The target is a DUF3006 family protein from Ruminococcus, or possibly one domain of it. Its binding site consists mostly of β-strands, where aliphatic and aromatic side chains lie beside backbone groups available for hydrogen bonding. The binder is a nanobody (VHH) of 122 residues.

Target sequence: MIIIDRFEGSLAVLETDDGMINVERSLLPENAAEGDVLVYDGSWTVDTTATEQRRERTRKRLKRLLNKTDKRGKND

Starting binder sequence: EVQLVESGGGLVQPGGSLRLSCAASGFTFLFPGMAWYRQAPGKGRELVAGIVLFGGTNYADSVKGRFTISRDNAKNTLYLQMNSLRPEDTAVYYCAASSLYTTPREGIYDYWGQGTLVTVSS

All structures and effects on binding described here come from computation, not measurement. Residues are numbered sequentially along each chain rather than by an antibody scheme. Each trial edits the best design so far, called the reference, and is compared with it.

In the starting model, binder Phe29 and Leu30 of CDR1 lie along the target segment from Asp18 to Asn22, and framework Asn73 hydrogen-bonds to target Asp18. In CDR2, Leu53 meets target Ile21, while Phe54 rests against target Ile2, Thr16, Tyr40 and Trp44. CDR3 residues Leu100, Tyr101 and Thr102 follow the target strand from Asn22 to Glu24.

Trial 1 makes the CDR2 edit Gly55Ala. The binder bearing it is predicted to engage the target more tightly than the starting design does, and becomes the reference. Glycine only grazes target Tyr40, whereas alanine packs against it. The added methyl group probably fills a small gap beside the ring and may also restrain the loop.

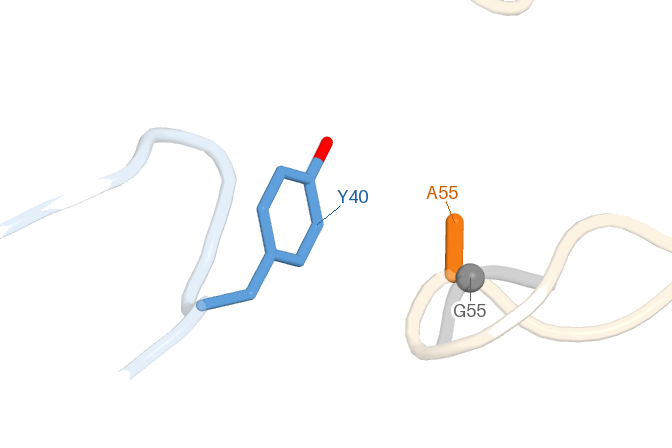
Gly55Ala beside target Tyr40, with the old residue in gray, the new one in orange and the target in blue. Throughout, dashed lines are the polar contacts of just the one model drawn; a bond that most other predictions lack is treated as absent in the text.

Trial 2 combines Phe29Gly+Leu100Ile, which is expected to leave the binder less able to bind the target, so the reference stands. Phe29 covers target Val13, Met20, Ile21 and Asn22, but glycine keeps just a faint contact with Met20. Ile100 retains leucine's contacts with target Leu11, Asn22 and Val23 and loses Glu24, while binder Tyr101 gains a hydrogen bond to target Tyr40. The missing ring is the likelier cause, although this trial does not separate the edits.

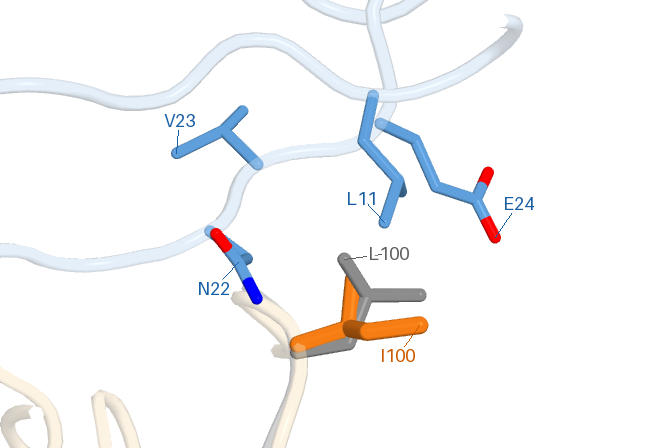
Leu100Ile with target Leu11, Asn22, Val23 and Glu24.

In trial 3, the binder with Ser99Gly in CDR3 should, by prediction, bind the target far less avidly than the reference, and the edit is dropped. Ser99 only brushes target Asn22, and the variant cannot be placed reliably on the target, so contacts do not explain the loss. Glycine may loosen the loop just ahead of the segment that pairs with the target strand.

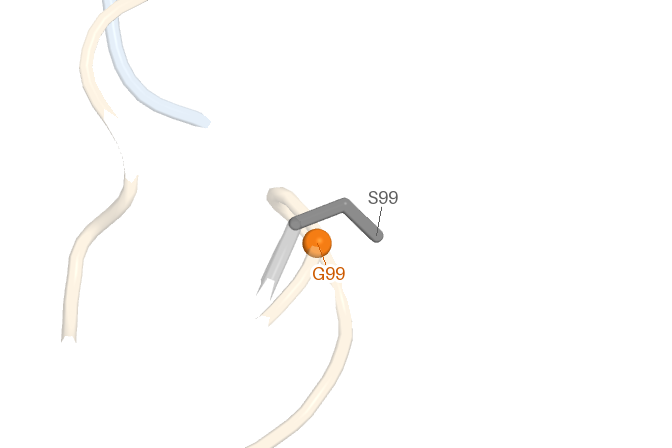
Ser99Gly laid onto the reference pose, with no target residue near enough to draw.

Trial 4 tests Ala55Trp+Tyr101Asn. This sequence is computed to bind the target far more loosely and is set aside. In the reference, Ala55 touches target Tyr40, while Tyr101 forms backbone hydrogen bonds with target Asn22 and Glu24 and lies against Val23, Tyr40 and Trp44. The variant has no dependable bound model. Tryptophan could crowd position 55, and the short, polar asparagine could leave the hydrophobic patch at position 101 uncovered.

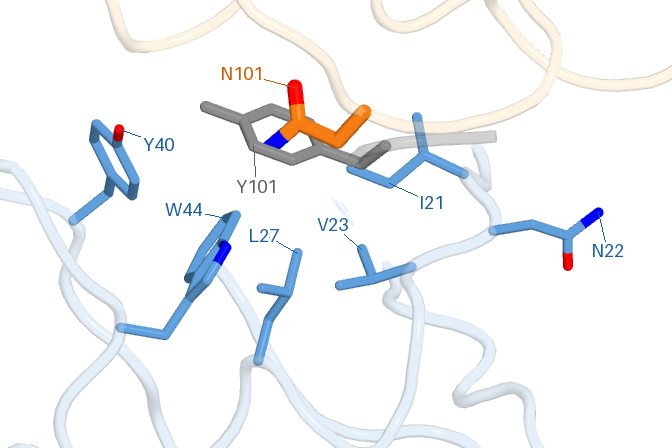
Tyr101Asn laid onto the reference pose, near target Val23, Leu27, Tyr40 and Trp44.

In trial 5, the Tyr101Ala variant is modelled as a far worse binder than the reference and is not kept. Its position on the target is uncertain, so its contacts are unknown. Alanine still has the backbone groups that bond to target Asn22 and Glu24, which suggests that strand pairing needs support from a large side chain over Val23, Tyr40 and Trp44.

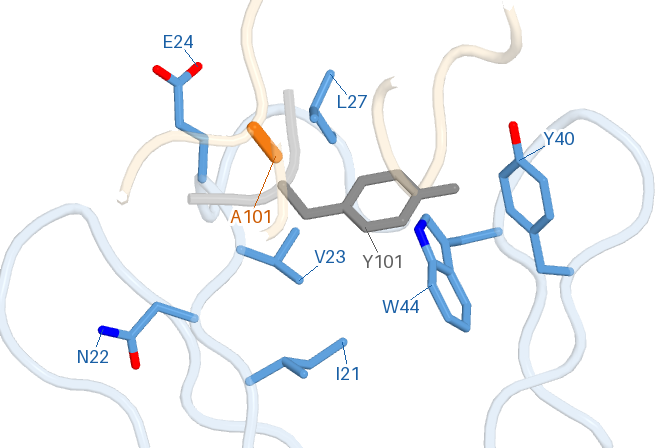
Tyr101Ala with target Asn22, Val23, Glu24, Tyr40 and Trp44.

Trial 6 introduces Asn58Asp+Leu100Ile. The binder bearing these edits is predicted to engage the target about as tightly as the reference, which is retained. Position 58 in CDR2 has no lasting target contact as either residue, so the added charge probably lies outside the interface. Ile100 again gives up target Glu24 while holding Leu11, Asn22 and Val23, at little apparent cost.

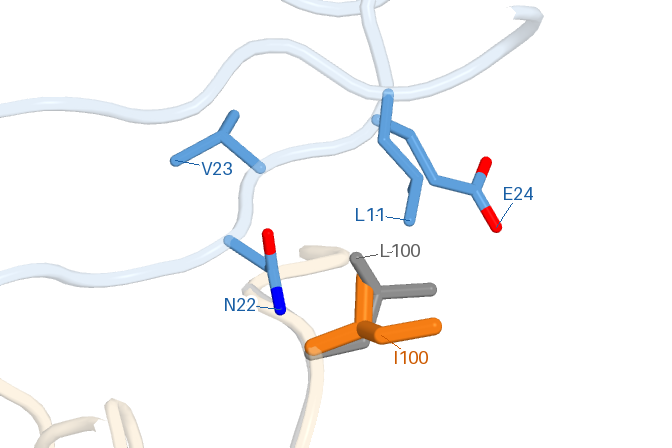
Leu100Ile beside target Leu11 and the stretch from Asn22 to Glu24.

Trial 7 applies Ser99Ile+Tyr101Thr, which is expected to leave the binder far less able to bind the target, and neither edit is carried forward. No trustworthy arrangement replaces the light contact of Ser99 with target Asn22 or the packing of Tyr101 against Val23, Tyr40 and Trp44. Removing the ring could be enough, as trial 5 indicates, so the effect of isoleucine at 99 remains unresolved.

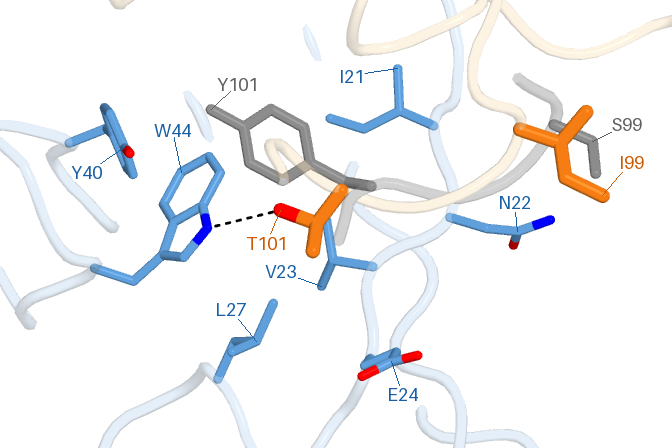
Ser99Ile+Tyr101Thr with target Ile21, Asn22, Val23, Tyr40 and Trp44.

In trial 8, the binder with Phe29Gly+Phe54Gly is predicted to bind far less avidly than the reference and is discarded. The edits remove the CDR1 ring that covers target Val13 and Met20 to Asn22, along with the CDR2 ring that meets Ile2, Thr16, Tyr40 and Trp44. The resulting complex is poorly defined. Lost hydrophobic burial and more flexible loops may both contribute.

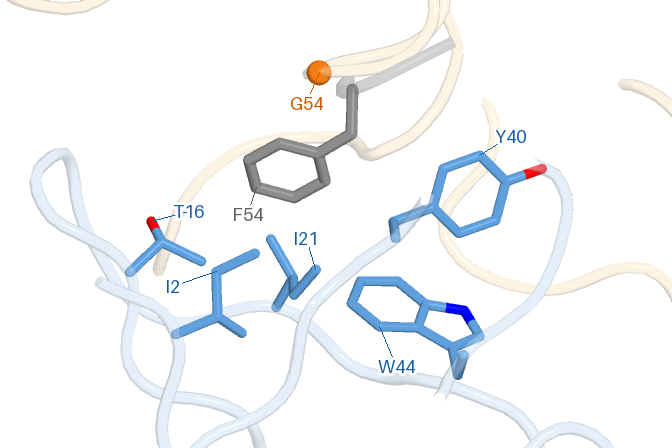
Phe54Gly laid onto the reference pose, with target Ile2, Thr16, Ile21, Tyr40 and Trp44.

Trial 9 makes the CDR1 edit Pro32His. The sequence containing it is computed to bind the target far more loosely, leaving the reference unchanged. Pro32 has only marginal contact with target Ile21 and Asn22, and the variant cannot be positioned with confidence, so contacts offer little explanation. Proline may hold CDR1 in shape, or the larger, polar histidine may not fit so close to the strand.

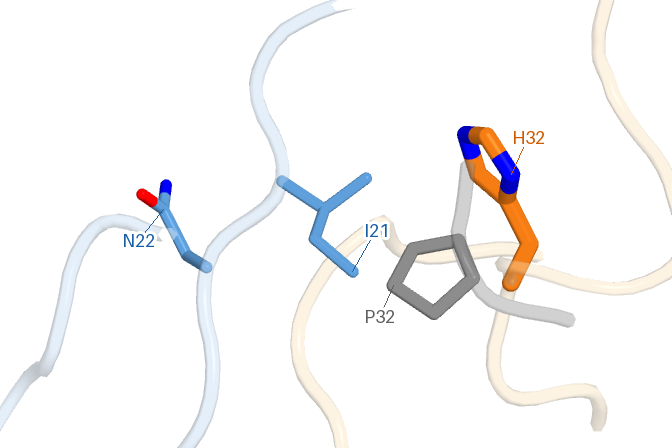
Pro32His beside target Ile21 and Asn22.

In trial 10, the Leu30Ser variant is modelled as a far worse binder than the reference and is not adopted. Leu30 packs against target Asp18, Gly19 and Ile21 and shares a backbone hydrogen bond with Met20. Serine keeps that bond and adds one to the backbone of Asp18, but loses the packing. A hydrogen bond that must compete with water appears to be a poor exchange for this nonpolar contact.

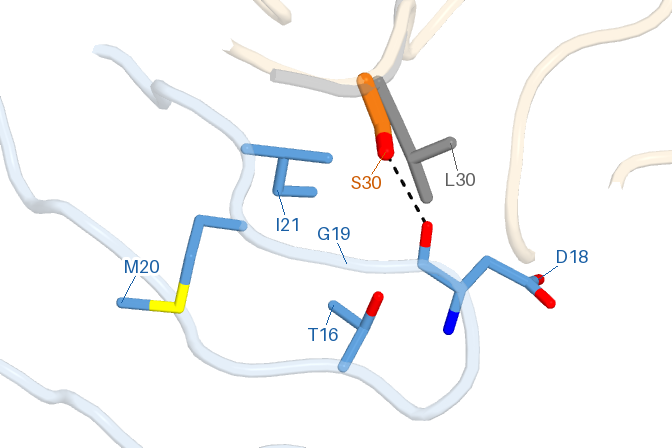
Leu30Ser with target Thr16, Asp18, Gly19, Met20 and Ile21.

Trial 11 tests Tyr101Val. The binder bearing it is predicted to engage the target far less tightly than the reference, which stays in place. Valine preserves the backbone bond to target Asn22 and the contact with Val23, but loses the bond to Glu24 and the packing against Tyr40 and Trp44. Binder Phe54 picks up a contact with target Ile21 without making up the difference. Hydrophobic character alone seems insufficient at 101 when the side chain is this short.

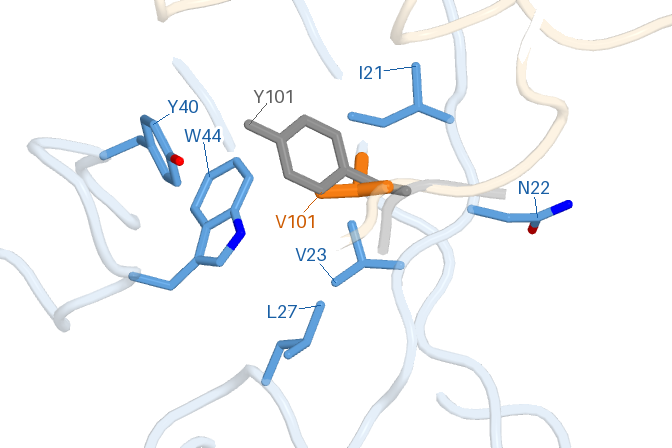
Tyr101Val with target Asn22, Val23, Leu27, Tyr40 and Trp44.

Trial 12 pairs the CDR3 edits Leu100Ile+Thr103Ser, which are expected to leave the binder about as able to bind the target, so the reference is kept. Ile100 holds target Leu11, Asn22 and Val23 but not Glu24. Ser103 loses threonine's glancing contact with target Leu27, and binder Tyr101 gains a hydrogen bond to target Tyr40. These changes appear either minor or mutually offsetting.

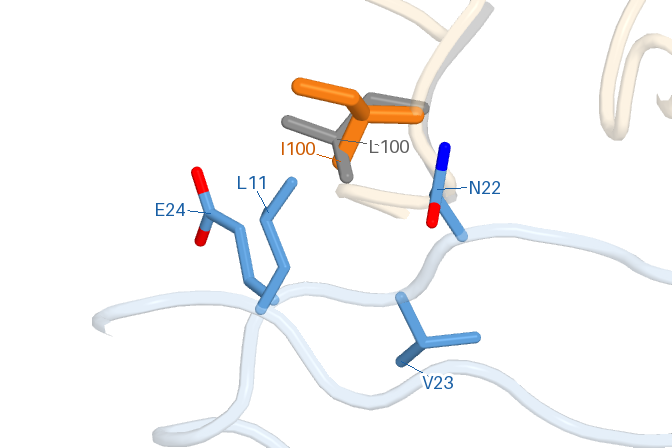
Leu100Ile shown against target Leu11, Asn22, Val23 and Glu24.

In trial 13, the binder with Phe29Gly alone should, according to the model, bind less avidly than the reference, and the edit is dropped. Packing across target Val13, Met20, Ile21 and Asn22 dwindles to a slight touch on Met20. This edit is therefore enough to account for trial 2, presumably through lost burial. The much larger decline in trial 8 implies that Phe54 contributes as well.

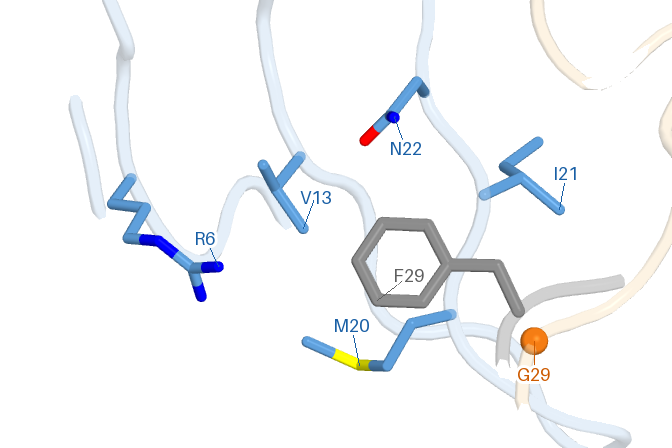
Phe29Gly with target Arg6, Val13, Met20, Ile21 and Asn22.

Trial 14 introduces Tyr101Trp+Gly107Val. This sequence is computed to bind the target more tightly and becomes the reference, with Ala55 retained. Tryptophan keeps the backbone bond to target Asn22 and the contacts with Val23, Tyr40 and Trp44, and it reaches Leu27 while losing the bond to Glu24. Position 107 in CDR3 has no persistent target contact before or after. The broader indole ring plausibly covers the patch more fully, but valine could also stiffen the loop, and neither edit is tested alone.

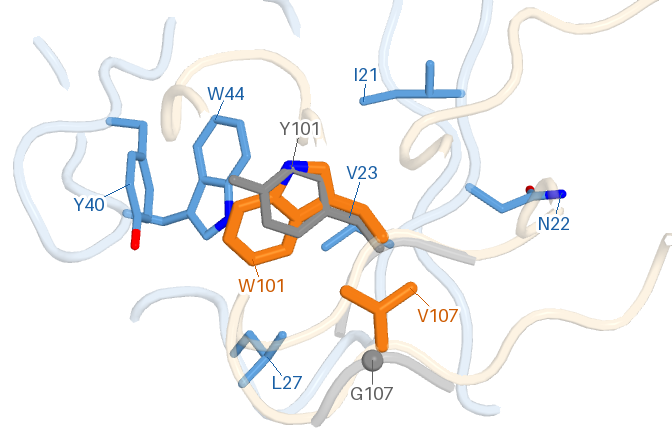
Tyr101Trp+Gly107Val with target Asn22, Val23, Leu27, Tyr40 and Trp44.

In trial 15, the Phe54Tyr+Thr103Ser variant is modelled as about as good a binder as the new reference and does not replace it. Tyr54 meets target Ile2, Thr16, Tyr40 and Trp44 just as phenylalanine does, suggesting that the ring does the work and the hydroxyl is tolerated. Ser103 again lets go of the weak contact with target Leu27.

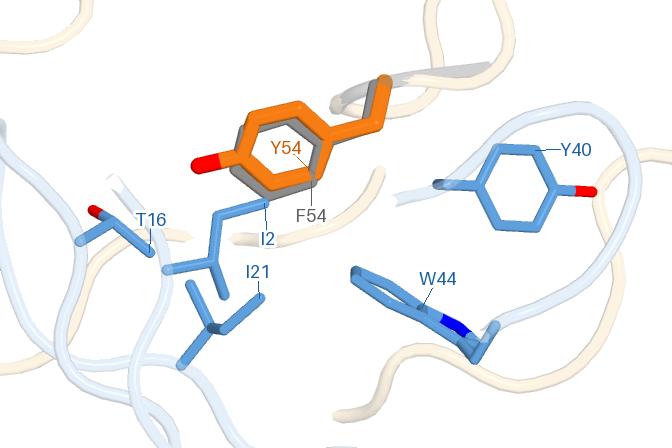
Phe54Tyr with target Ile2, Thr16, Ile21, Tyr40 and Trp44.

Trial 16 makes the edit Trp101Arg. The binder bearing it is predicted to engage the target less tightly than the reference, so tryptophan stays. Arginine keeps the contacts with target Val23 and Leu27 and forms backbone bonds with Asn22 and Glu24, but it loses Trp44 and trades packing against Tyr40 for a hydrogen bond. Binder Pro104 gains contact with target Leu27 and a backbone hydrogen bond to Tyr40, while binder Pro32 loses its packing against target Ile21. Arginine's long aliphatic stem probably replaces only part of the aromatic surface.

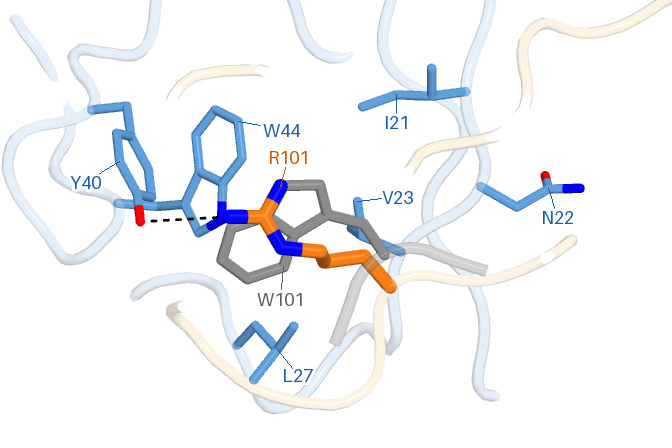
Trp101Arg with target Asn22, Val23, Leu27, Tyr40 and Trp44.

Trial 17 tests Leu30Ile, which is expected to leave the binder about as able to bind the target, and the reference is unchanged. Isoleucine maintains the packing against target Asp18 and Ile21 and the backbone bond to Met20, and also touches Gly19. Taken with the serine variant, this suggests that nonpolar bulk matters more here than where the side chain branches.

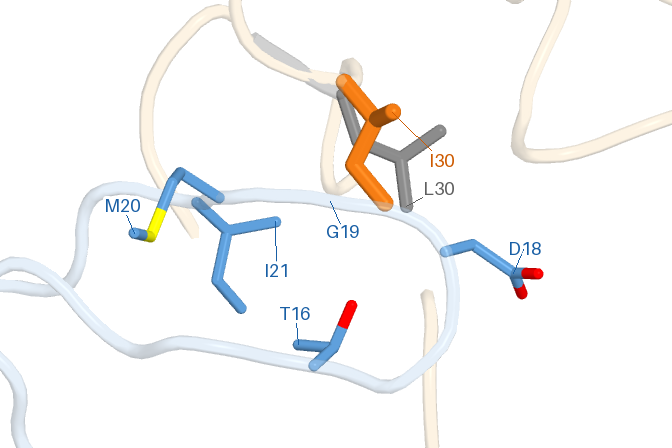
Leu30Ile with target Thr16, Asp18, Gly19, Met20 and Ile21.

The best design overall is that of trial 14, carrying Gly55Ala+Tyr101Trp+Gly107Val. It is predicted to bind far better than the starting design, and its interface is modelled with moderate confidence.

Final binder sequence: EVQLVESGGGLVQPGGSLRLSCAASGFTFLFPGMAWYRQAPGKGRELVAGIVLFAGTNYADSVKGRFTISRDNAKNTLYLQMNSLRPEDTAVYYCAASSLWTTPREVIYDYWGQGTLVTVSS

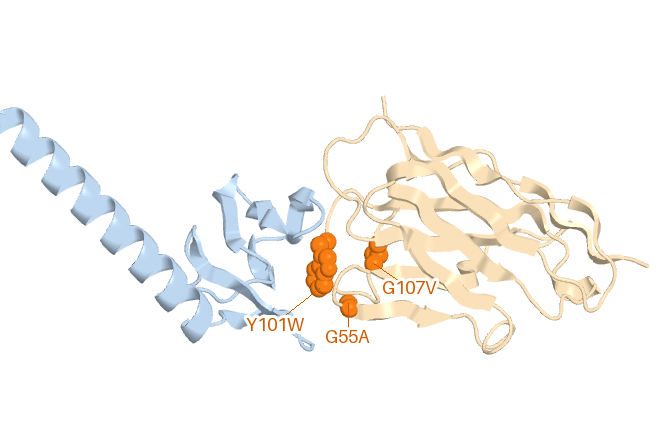
The whole final complex, with the target in pale blue, the binder in pale orange and the side chains that differ from the start as orange spheres.

Against this target, the predictions favor a binder that bonds to the backbone at target Met20 and Asn22 and covers the neighbouring hydrophobic surface. Binder position 101 calls for a large aromatic side chain over target Val23, Tyr40 and Trp44, and tryptophan, accompanied by Val107, fares best. The other preferred binder residues are phenylalanine at 29, leucine or isoleucine at 30, phenylalanine or tyrosine at 54, and alanine at 55. Position 100 appears to accept leucine or isoleucine, and conservative edits at 58 and 103 make little difference in the pairs tried. Binder Asn73 retains its hydrogen bond to target Asp18, though its importance is untested.

The predictions disfavor small or charged residues at binder position 101, removal of the rings at 29 and 54, and serine at 30. They also favor keeping Pro32 and Ser99, whose modest contacts understate the cost of the replacements tried. Above all, they argue against giving up hydrophobic packing in return for extra hydrogen bonds.